# Designing a nanobody against a DUF2058 family protein

The target is a DUF2058 family protein from Moraxellaceae: CIRDRASIIQMIKQHKIVDFAGDVAYQFIDENKIKKVYLSQQVYNALVTGSLVIAKDQDQYAYLPKALAEKIDQKMKGFILINNAEKNEQTTDEEDPYAVYVIPDDLMW

The starting nanobody, numbered sequentially like the target, is: DVQLQESGGGLVQAGGSLRLSCAASGSISDFFYLGWWRQAPGKEREFVARIYDNGIIDLADSVKGRFTISIDSAENTLALQMNRLKPEDTAVYYCFAFDDDDYWGQGTQVTVSS

This is the structural model for those sequences.
């Protein structure tokens, strides 16, 4: 398990996108908290379509191709976050789904 | 079983341009990503550029705005257009492909004279 964990950390470090930062806000859930990152348009679009997924290595987020993320998840659970773009659920009724999309700076906390 | 062959290296003056090509024996669509690394004498091999199977381009800070990576699907080749070259870009440039295994080319020398 220690060897597998170290191997996965090295795999994420070697293959993660380096040039991900930009001006496009993207929100996702990590450990029941809403997290917000600022991405390039291409990385944002890829997360929305699911061709990229978010991996977490301790306190840092990384962006990996879906196929590589699936192989990592098969080796060990706990590194790959659920892709919120694929949670486009039909379940209804939530009071205010668009409140999650837009958080004004003066209302964010 | 995958063969990668670089071409296009050479000697160029600072400020000049070179275009590297990498021919692959297998289909380029079979890889998670393809890219370029480089190694200067006495230094570790460093990342330059890559293009993922979803079309995302990833560039090292040191080459952003100067280098462009692309795939020619018809020729099944990976290309690196290098503009505004600097002496610090001098290195052996390696084509790299990843599909769960690492595949490296033989390398092509790029020398930028001041």
């Amino acid at each position: 398990c220690i060897r597998d964990r170290a191997s996965i950390i090295q795999m994420i470090k070697q293959h993660k996108i380096v040039d991900f930062a930009g001006d496009v806000a993207y929100q996702f859930i990590d450990e029941n908290k809403i997290k917000k990152v600022y991405l390039s348009q291409q990385v944002y679009n890829a997360l929305v379509t699911g061709s990229l997924v978010i991996a977490k290595d301790q306190d840092q987020y990384a962006y990996l191709p879906k196929a590589l993320a699936e192989k990592i998840d098969q080796k060990m659970k706990g590194f790959i976050l659920i892709n919120n773009a694929e949670k486009n659920e039909q379940t209804t009724d939530e009071e205010d789904p668009y409140a999650v999309y837009v958080i004004p700076d003066d209302l964010m906390w | 079983d995958v063969q990668l062959q670089e071409s296009g290296g050479g000697l160029v003056q600072a400020g000049g341009s070179l275009r590297l090509s990498c021919a692959a024996s297998g289909s380029i669509s079979d890889f998670f990503y393809l890219g370029w690394w480089r190694q200067a004498p006495g230094k570790e091999r460093e990342f330059v550029a890559r293009i993922y199977d979803n079309g995302i381009i990833d560039l090292a800070d040191s080459v952003k705005g100067r280098f462009t990576i692309s795939i020619d699907s018809a020729e099944n080749t990976l290309a690196l257009q290098m503009n505004r070259l600097k002496p610090e870009d001098t290195a052996v440039y390696y084509c790299f492909a990843f599909d769960d295994d690492d595949y490296w080319g033989q390398g092509t020398q790029v020398t930028v004279s001041s």

Every structure and binding outcome here is a prediction, with no measurement behind it.

1. Are I56G, I57F and D58E likely to make the binder stickier? No, likely less sticky, so the starting design remains the current lead. Glycine gives up Ile56's contacts with target Ile17, Gln42 and Leu52, and position 57 loses its backbone hydrogen bond to Gln42. Glu58 keeps the aspartate's hydrogen bonds but brings its negative charge near target Asp19. The binder also shifts, and both lost packing and repulsion may contribute.

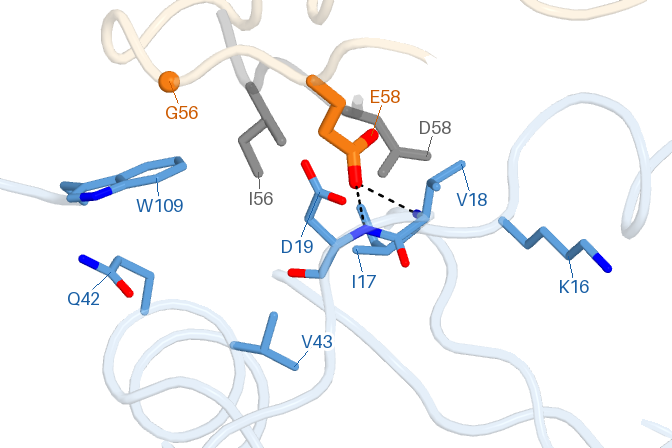
D58E and I56G near target Ile17, Val18, Asp19 and Gln42, with old side chains gray, new ones orange and target residues blue. The close-ups each come from a single predicted structure, whose polar contacts are dashed; the description keeps to bonds found in a majority of the models.

2. Does Y52F make this a better binder? No, it is predicted to be about the same, and the lead keeps tyrosine. Removing this CDR2 hydroxyl costs a hydrogen bond to the backbone of target His15, but the ring still rests against target Ile17 and Pro65. The ring appears to be the useful part.

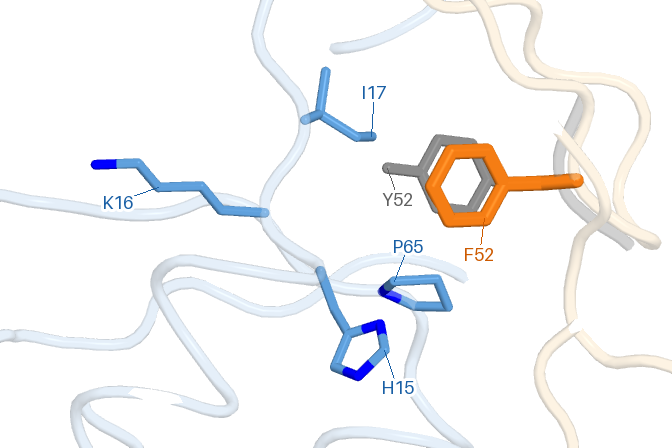
Y52F beside target His15, Ile17 and Pro65.

3. Is a variant with F32L, D58L and F96H expected to keep, gain or lose binding? It is likely to lose a great deal and is dropped. No reliable bound arrangement emerges, so the new contacts are unknown. Leucine cannot reproduce Asp58's side-chain hydrogen bonds to the backbone of target Val18 and Asp19, which is one possible cause. The binder also gives up Phe32, which lay against a target helix, and Phe96, which grazed target Gln14.

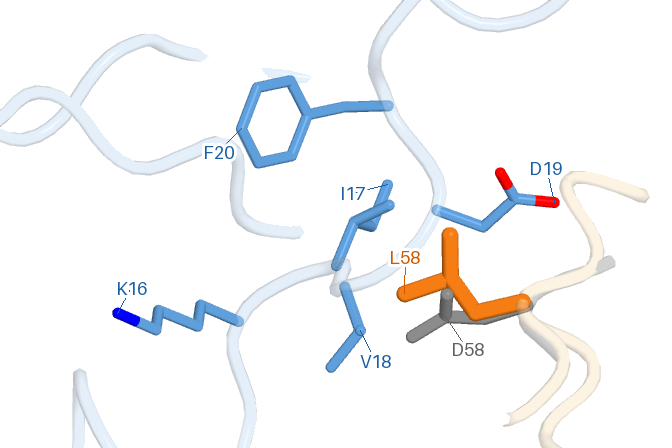
D58L overlaid on the starting design's pose, near target Ile17, Val18 and Asp19.

4. Are F32P, N54D and I56H likely to tighten the binder's hold? No, they likely loosen it, and none is kept. Phe32 touched target Ala67, Leu68 and Lys71, whereas proline reaches only Ala67. Asp54 still hydrogen-bonds to target Ser51 but no longer to its backbone, and His56 loses target Ile17. New contacts elsewhere apparently fail to compensate.

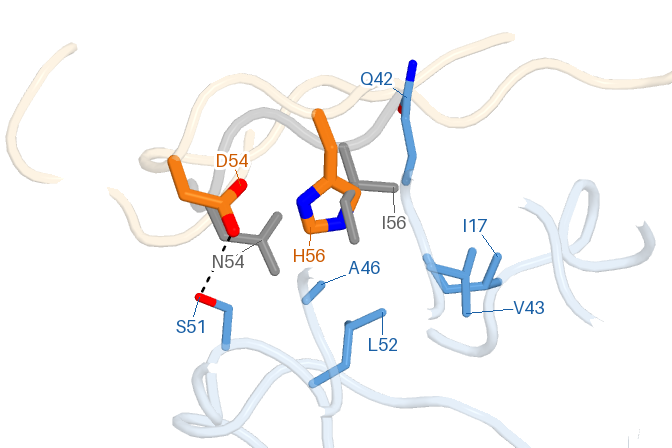
I56H and N54D near target Ile17, Gln42, Ser51 and Leu52.

5. Do F32H and N54F make a better binder? Yes, they are predicted to, and both enter the current lead. In CDR2, Phe54 trades hydrogen bonds with target Ser51 for broader contact across Ala46, Ser51 and Leu52, a largely nonpolar patch suited to a ring. In CDR1, His32 retains only target Ala67. Phe54 therefore looks the likelier contributor, though the pair cannot be separated.

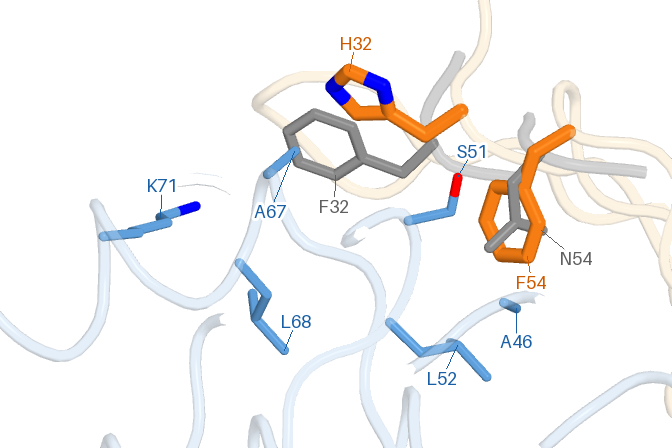
N54F and F32H with target Ala46, Ser51, Leu52 and Ala67.

6. Should a variant with Y33E, F96D and F98I keep, gain or lose binding? It is expected to lose heavily, so the lead stands. The original rings all press against target His15, with Phe96 also touching target Gln14 and Phe98 target Leu68. Glu33 keeps a hydrogen bond to the histidine, but Asp96 disengages and Ile98 only brushes it. This suggests that His15 favors aromatic surroundings.

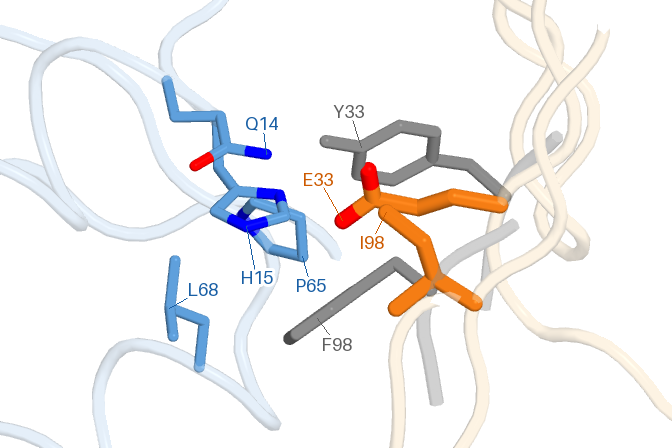
Y33E and F98I around target Gln14, His15, Pro65 and Leu68.

7. Are Y33H, R50L and Y52L likely to make the binder stickier? No, likely far less sticky, and they are discarded. His33 still engages target His15, and Leu52 still meets target Ile17 and Pro65. However, the hydrogen bonds from Arg50 and Tyr52 to the target backbone at Gln14 through Lys16 disappear. Since Tyr52's bond was dispensable in round 2, losing arginine is the leading suspect.

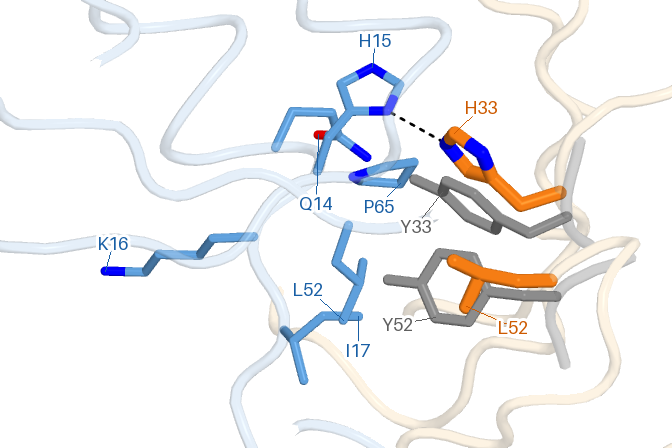
Y52L and Y33H near target His15, Ile17 and Pro65.

8. Does I56L improve the binder? Yes, predicted binding improves, and Leu56 joins the current lead. By this stage Ile56 rests only against target Gln42, while leucine reaches target Ile17 and Val43 as well. The side chains are the same size, so moving the branch point outward seems to fit this hydrophobic surface better.

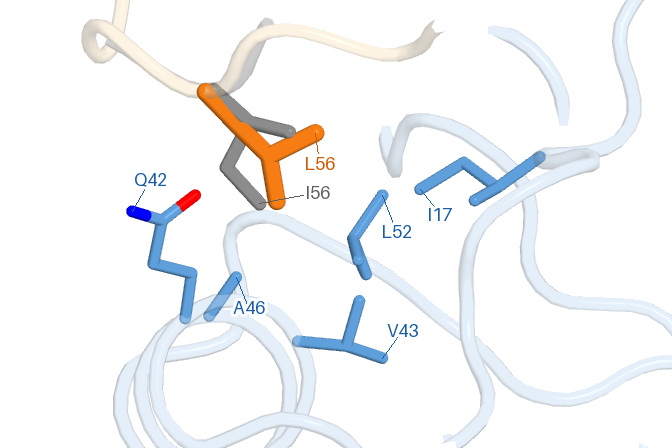
I56L among target Ile17, Gln42 and Val43.

9. Is a variant with I28V and D100E expected to keep, gain or lose binding? It is likely to keep it, leaving the lead unchanged. Position 28 in CDR1 has no lasting contact with the target in either form. Position 100 in CDR3 bonds to target Lys71 through its own backbone, which either acid can do.

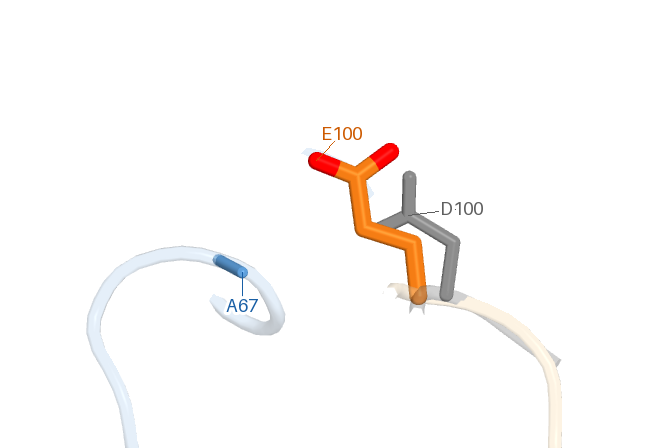
D100E near target Ala67.

10. Is D100E alone likely to strengthen binding? No, binding is likely unchanged, and Asp100 stays. The longer glutamate now touches target Ala67 while preserving the backbone bond to target Lys71, but the added contact brings no evident benefit.

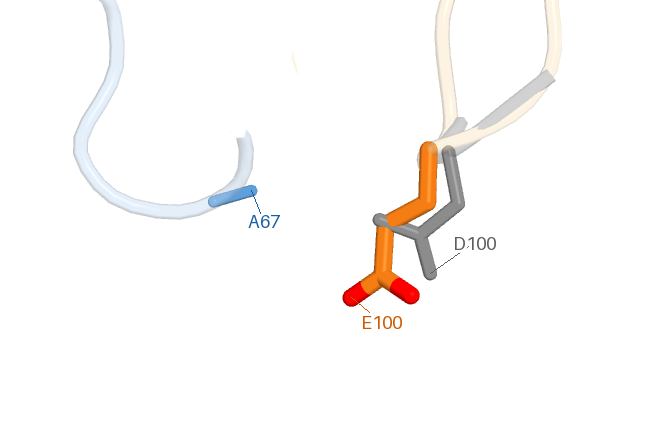
The D100E replacement beside target Ala67.

11. Do I28V, L34M and D100E make a better binder? No, the prediction is much the same, so they are not adopted. Met34, like the leucine it replaces, makes no sustained target contact, and neither does Val28. Glu100 simply maintains the backbone bond to target Lys71.

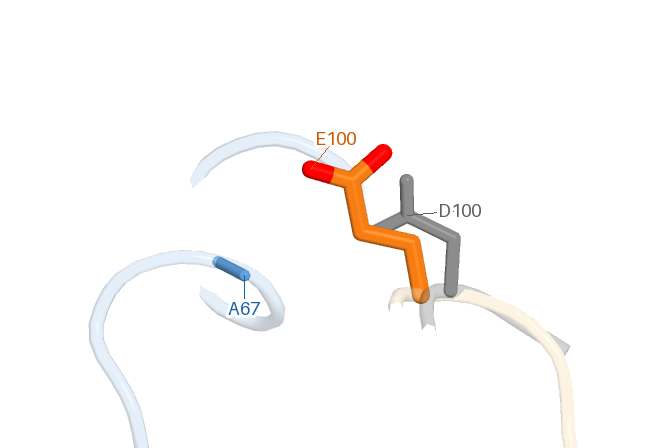
D100E, with target Ala67 alongside.

12. Should a variant with F54N and D101N keep, gain or lose binding? It is likely to lose binding and is set aside. Asn54 only skims target Ala46 and Ser51 and leaves Leu52, while Asn101 loses a faint contact with target Lys71. Binder Leu56 and Phe96 also lose some packing. This fits the case for a ring at 54, although again a second replacement is involved.

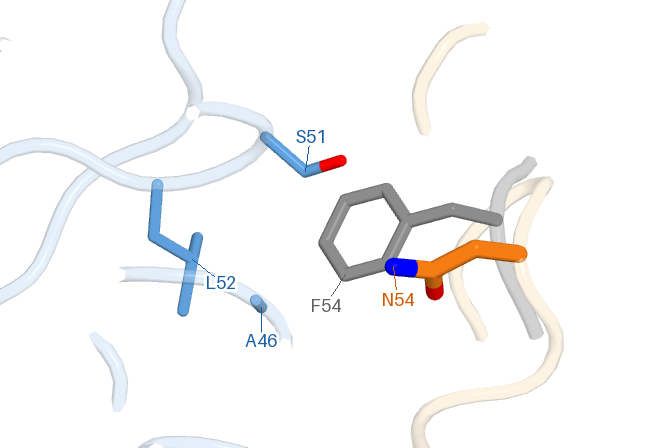
F54N beside target Ala46, Ser51 and Leu52.

13. Are Y33K and L59Y likely to make the binder stickier? No, likely much less sticky, and neither is retained. The variant cannot be placed on the target with confidence, so any explanation is tentative. Leu59 only grazed target Val18 and Asp19, whereas Tyr33 both leaned on and hydrogen-bonded to target His15. A flexible, charged lysine may fill that role poorly.

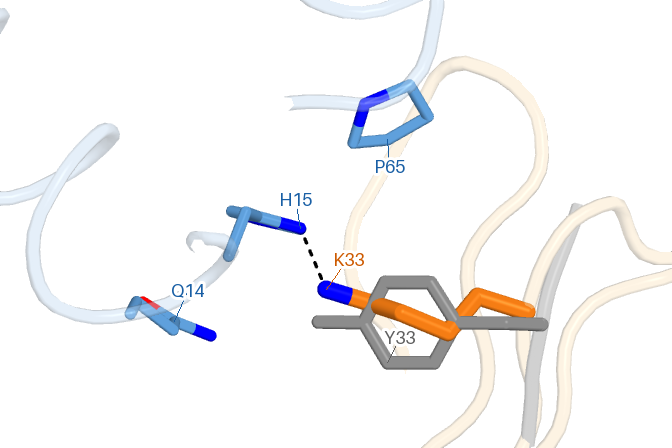
Y33K near target Gln14, His15 and Pro65.

14. Does L34M alone improve the binder? No, it is predicted to make little difference, and Leu34 stays. Neither side chain holds a contact with the target. Binder Leu56 slips off target Ile17 without a clear penalty, so that contact alone may not explain round 8.

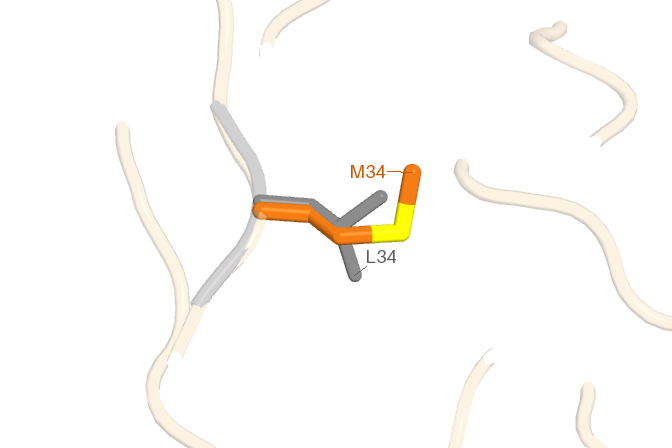
L34M, with no target residue close enough to draw.

15. Is the D58Y variant expected to keep, gain or lose binding? It is likely to lose a great deal, so the lead keeps Asp58. Aspartate nestles against target Ile17 and Val18 and hydrogen-bonds to the backbone of Val18 and Asp19. Tyrosine retains only a contact with Val18, and binder Phe47, Arg50 and Tyr52 lose contacts too. The site appears to need a compact hydrogen-bond acceptor, with a bulky ring disturbing its neighbors.

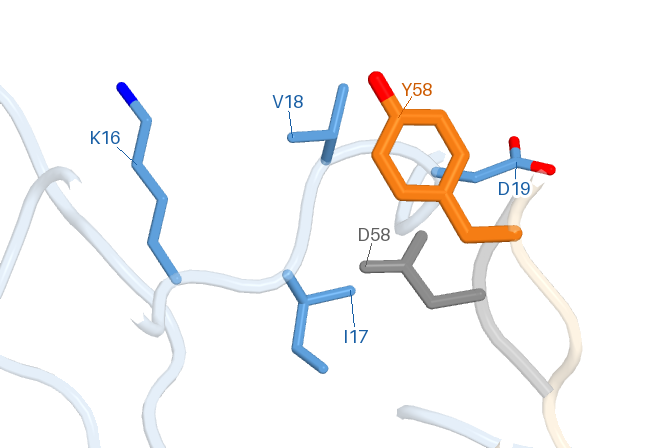
D58Y beside target Lys16, Ile17, Val18 and Asp19.

16. Are I28V, Y52F and D100E together likely to make the binder stickier? Yes, likely stickier, and all three are carried forward. The contacts do not explain why: Val28 stays off the target, Phe52 meets target Ile17 and Pro65 as tyrosine did, and Glu100 keeps the backbone bond to target Lys71. Comparison with round 9 points to Y52F in this combination. Unlike in round 2, Tyr52 already lacks its bond to target His15, so shedding an unpartnered hydroxyl may help.

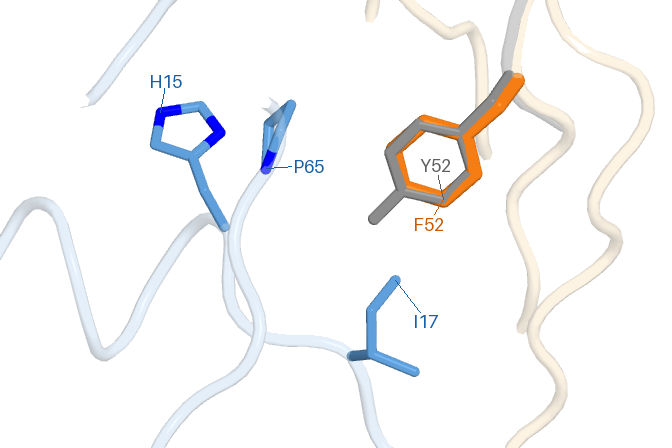
Y52F with target His15, Ile17 and Pro65.

The best design is the one from round 16. It carries I28V, F32H, Y52F, N54F, I56L and D100E, has a confidently modelled interface, and is predicted to bind far better than the start.

Its sequence is: DVQLQESGGGLVQAGGSLRLSCAASGSVSDFHYLGWWRQAPGKEREFVARIFDFGLIDLADSVKGRFTISIDSAENTLALQMNRLKPEDTAVYYCFAFDEDDYWGQGTQVTVSS

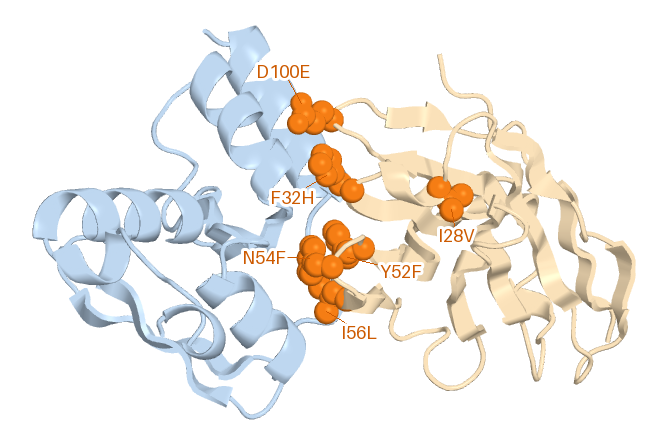
The final complex, with the target pale blue, the binder pale orange and side chains that differ from the start as orange spheres.

Against this target, the predictions favor a binder that grips the backbone from Gln14 to Asp19 with polar side chains, here Arg50 and Asp58. The evidence is most direct for the short acid at 58. They also favor surrounding target His15 with the aromatic binder residues Tyr33, Phe96 and Phe98.

Nearby CDR2 positions do best with hydrophobic side chains: a ring at 52 against target Ile17 and Pro65, probably phenylalanine at 54 over target Ala46 and Leu52, and leucine at 56 toward target Gln42 and Val43. Binder positions 28, 34 and 100 tolerate conservative replacements. The predictions argue against bulk at 58 and, on evidence from combined replacements, against removing Arg50, putting glycine or histidine at 56, or exchanging the rings around target His15 for charged side chains.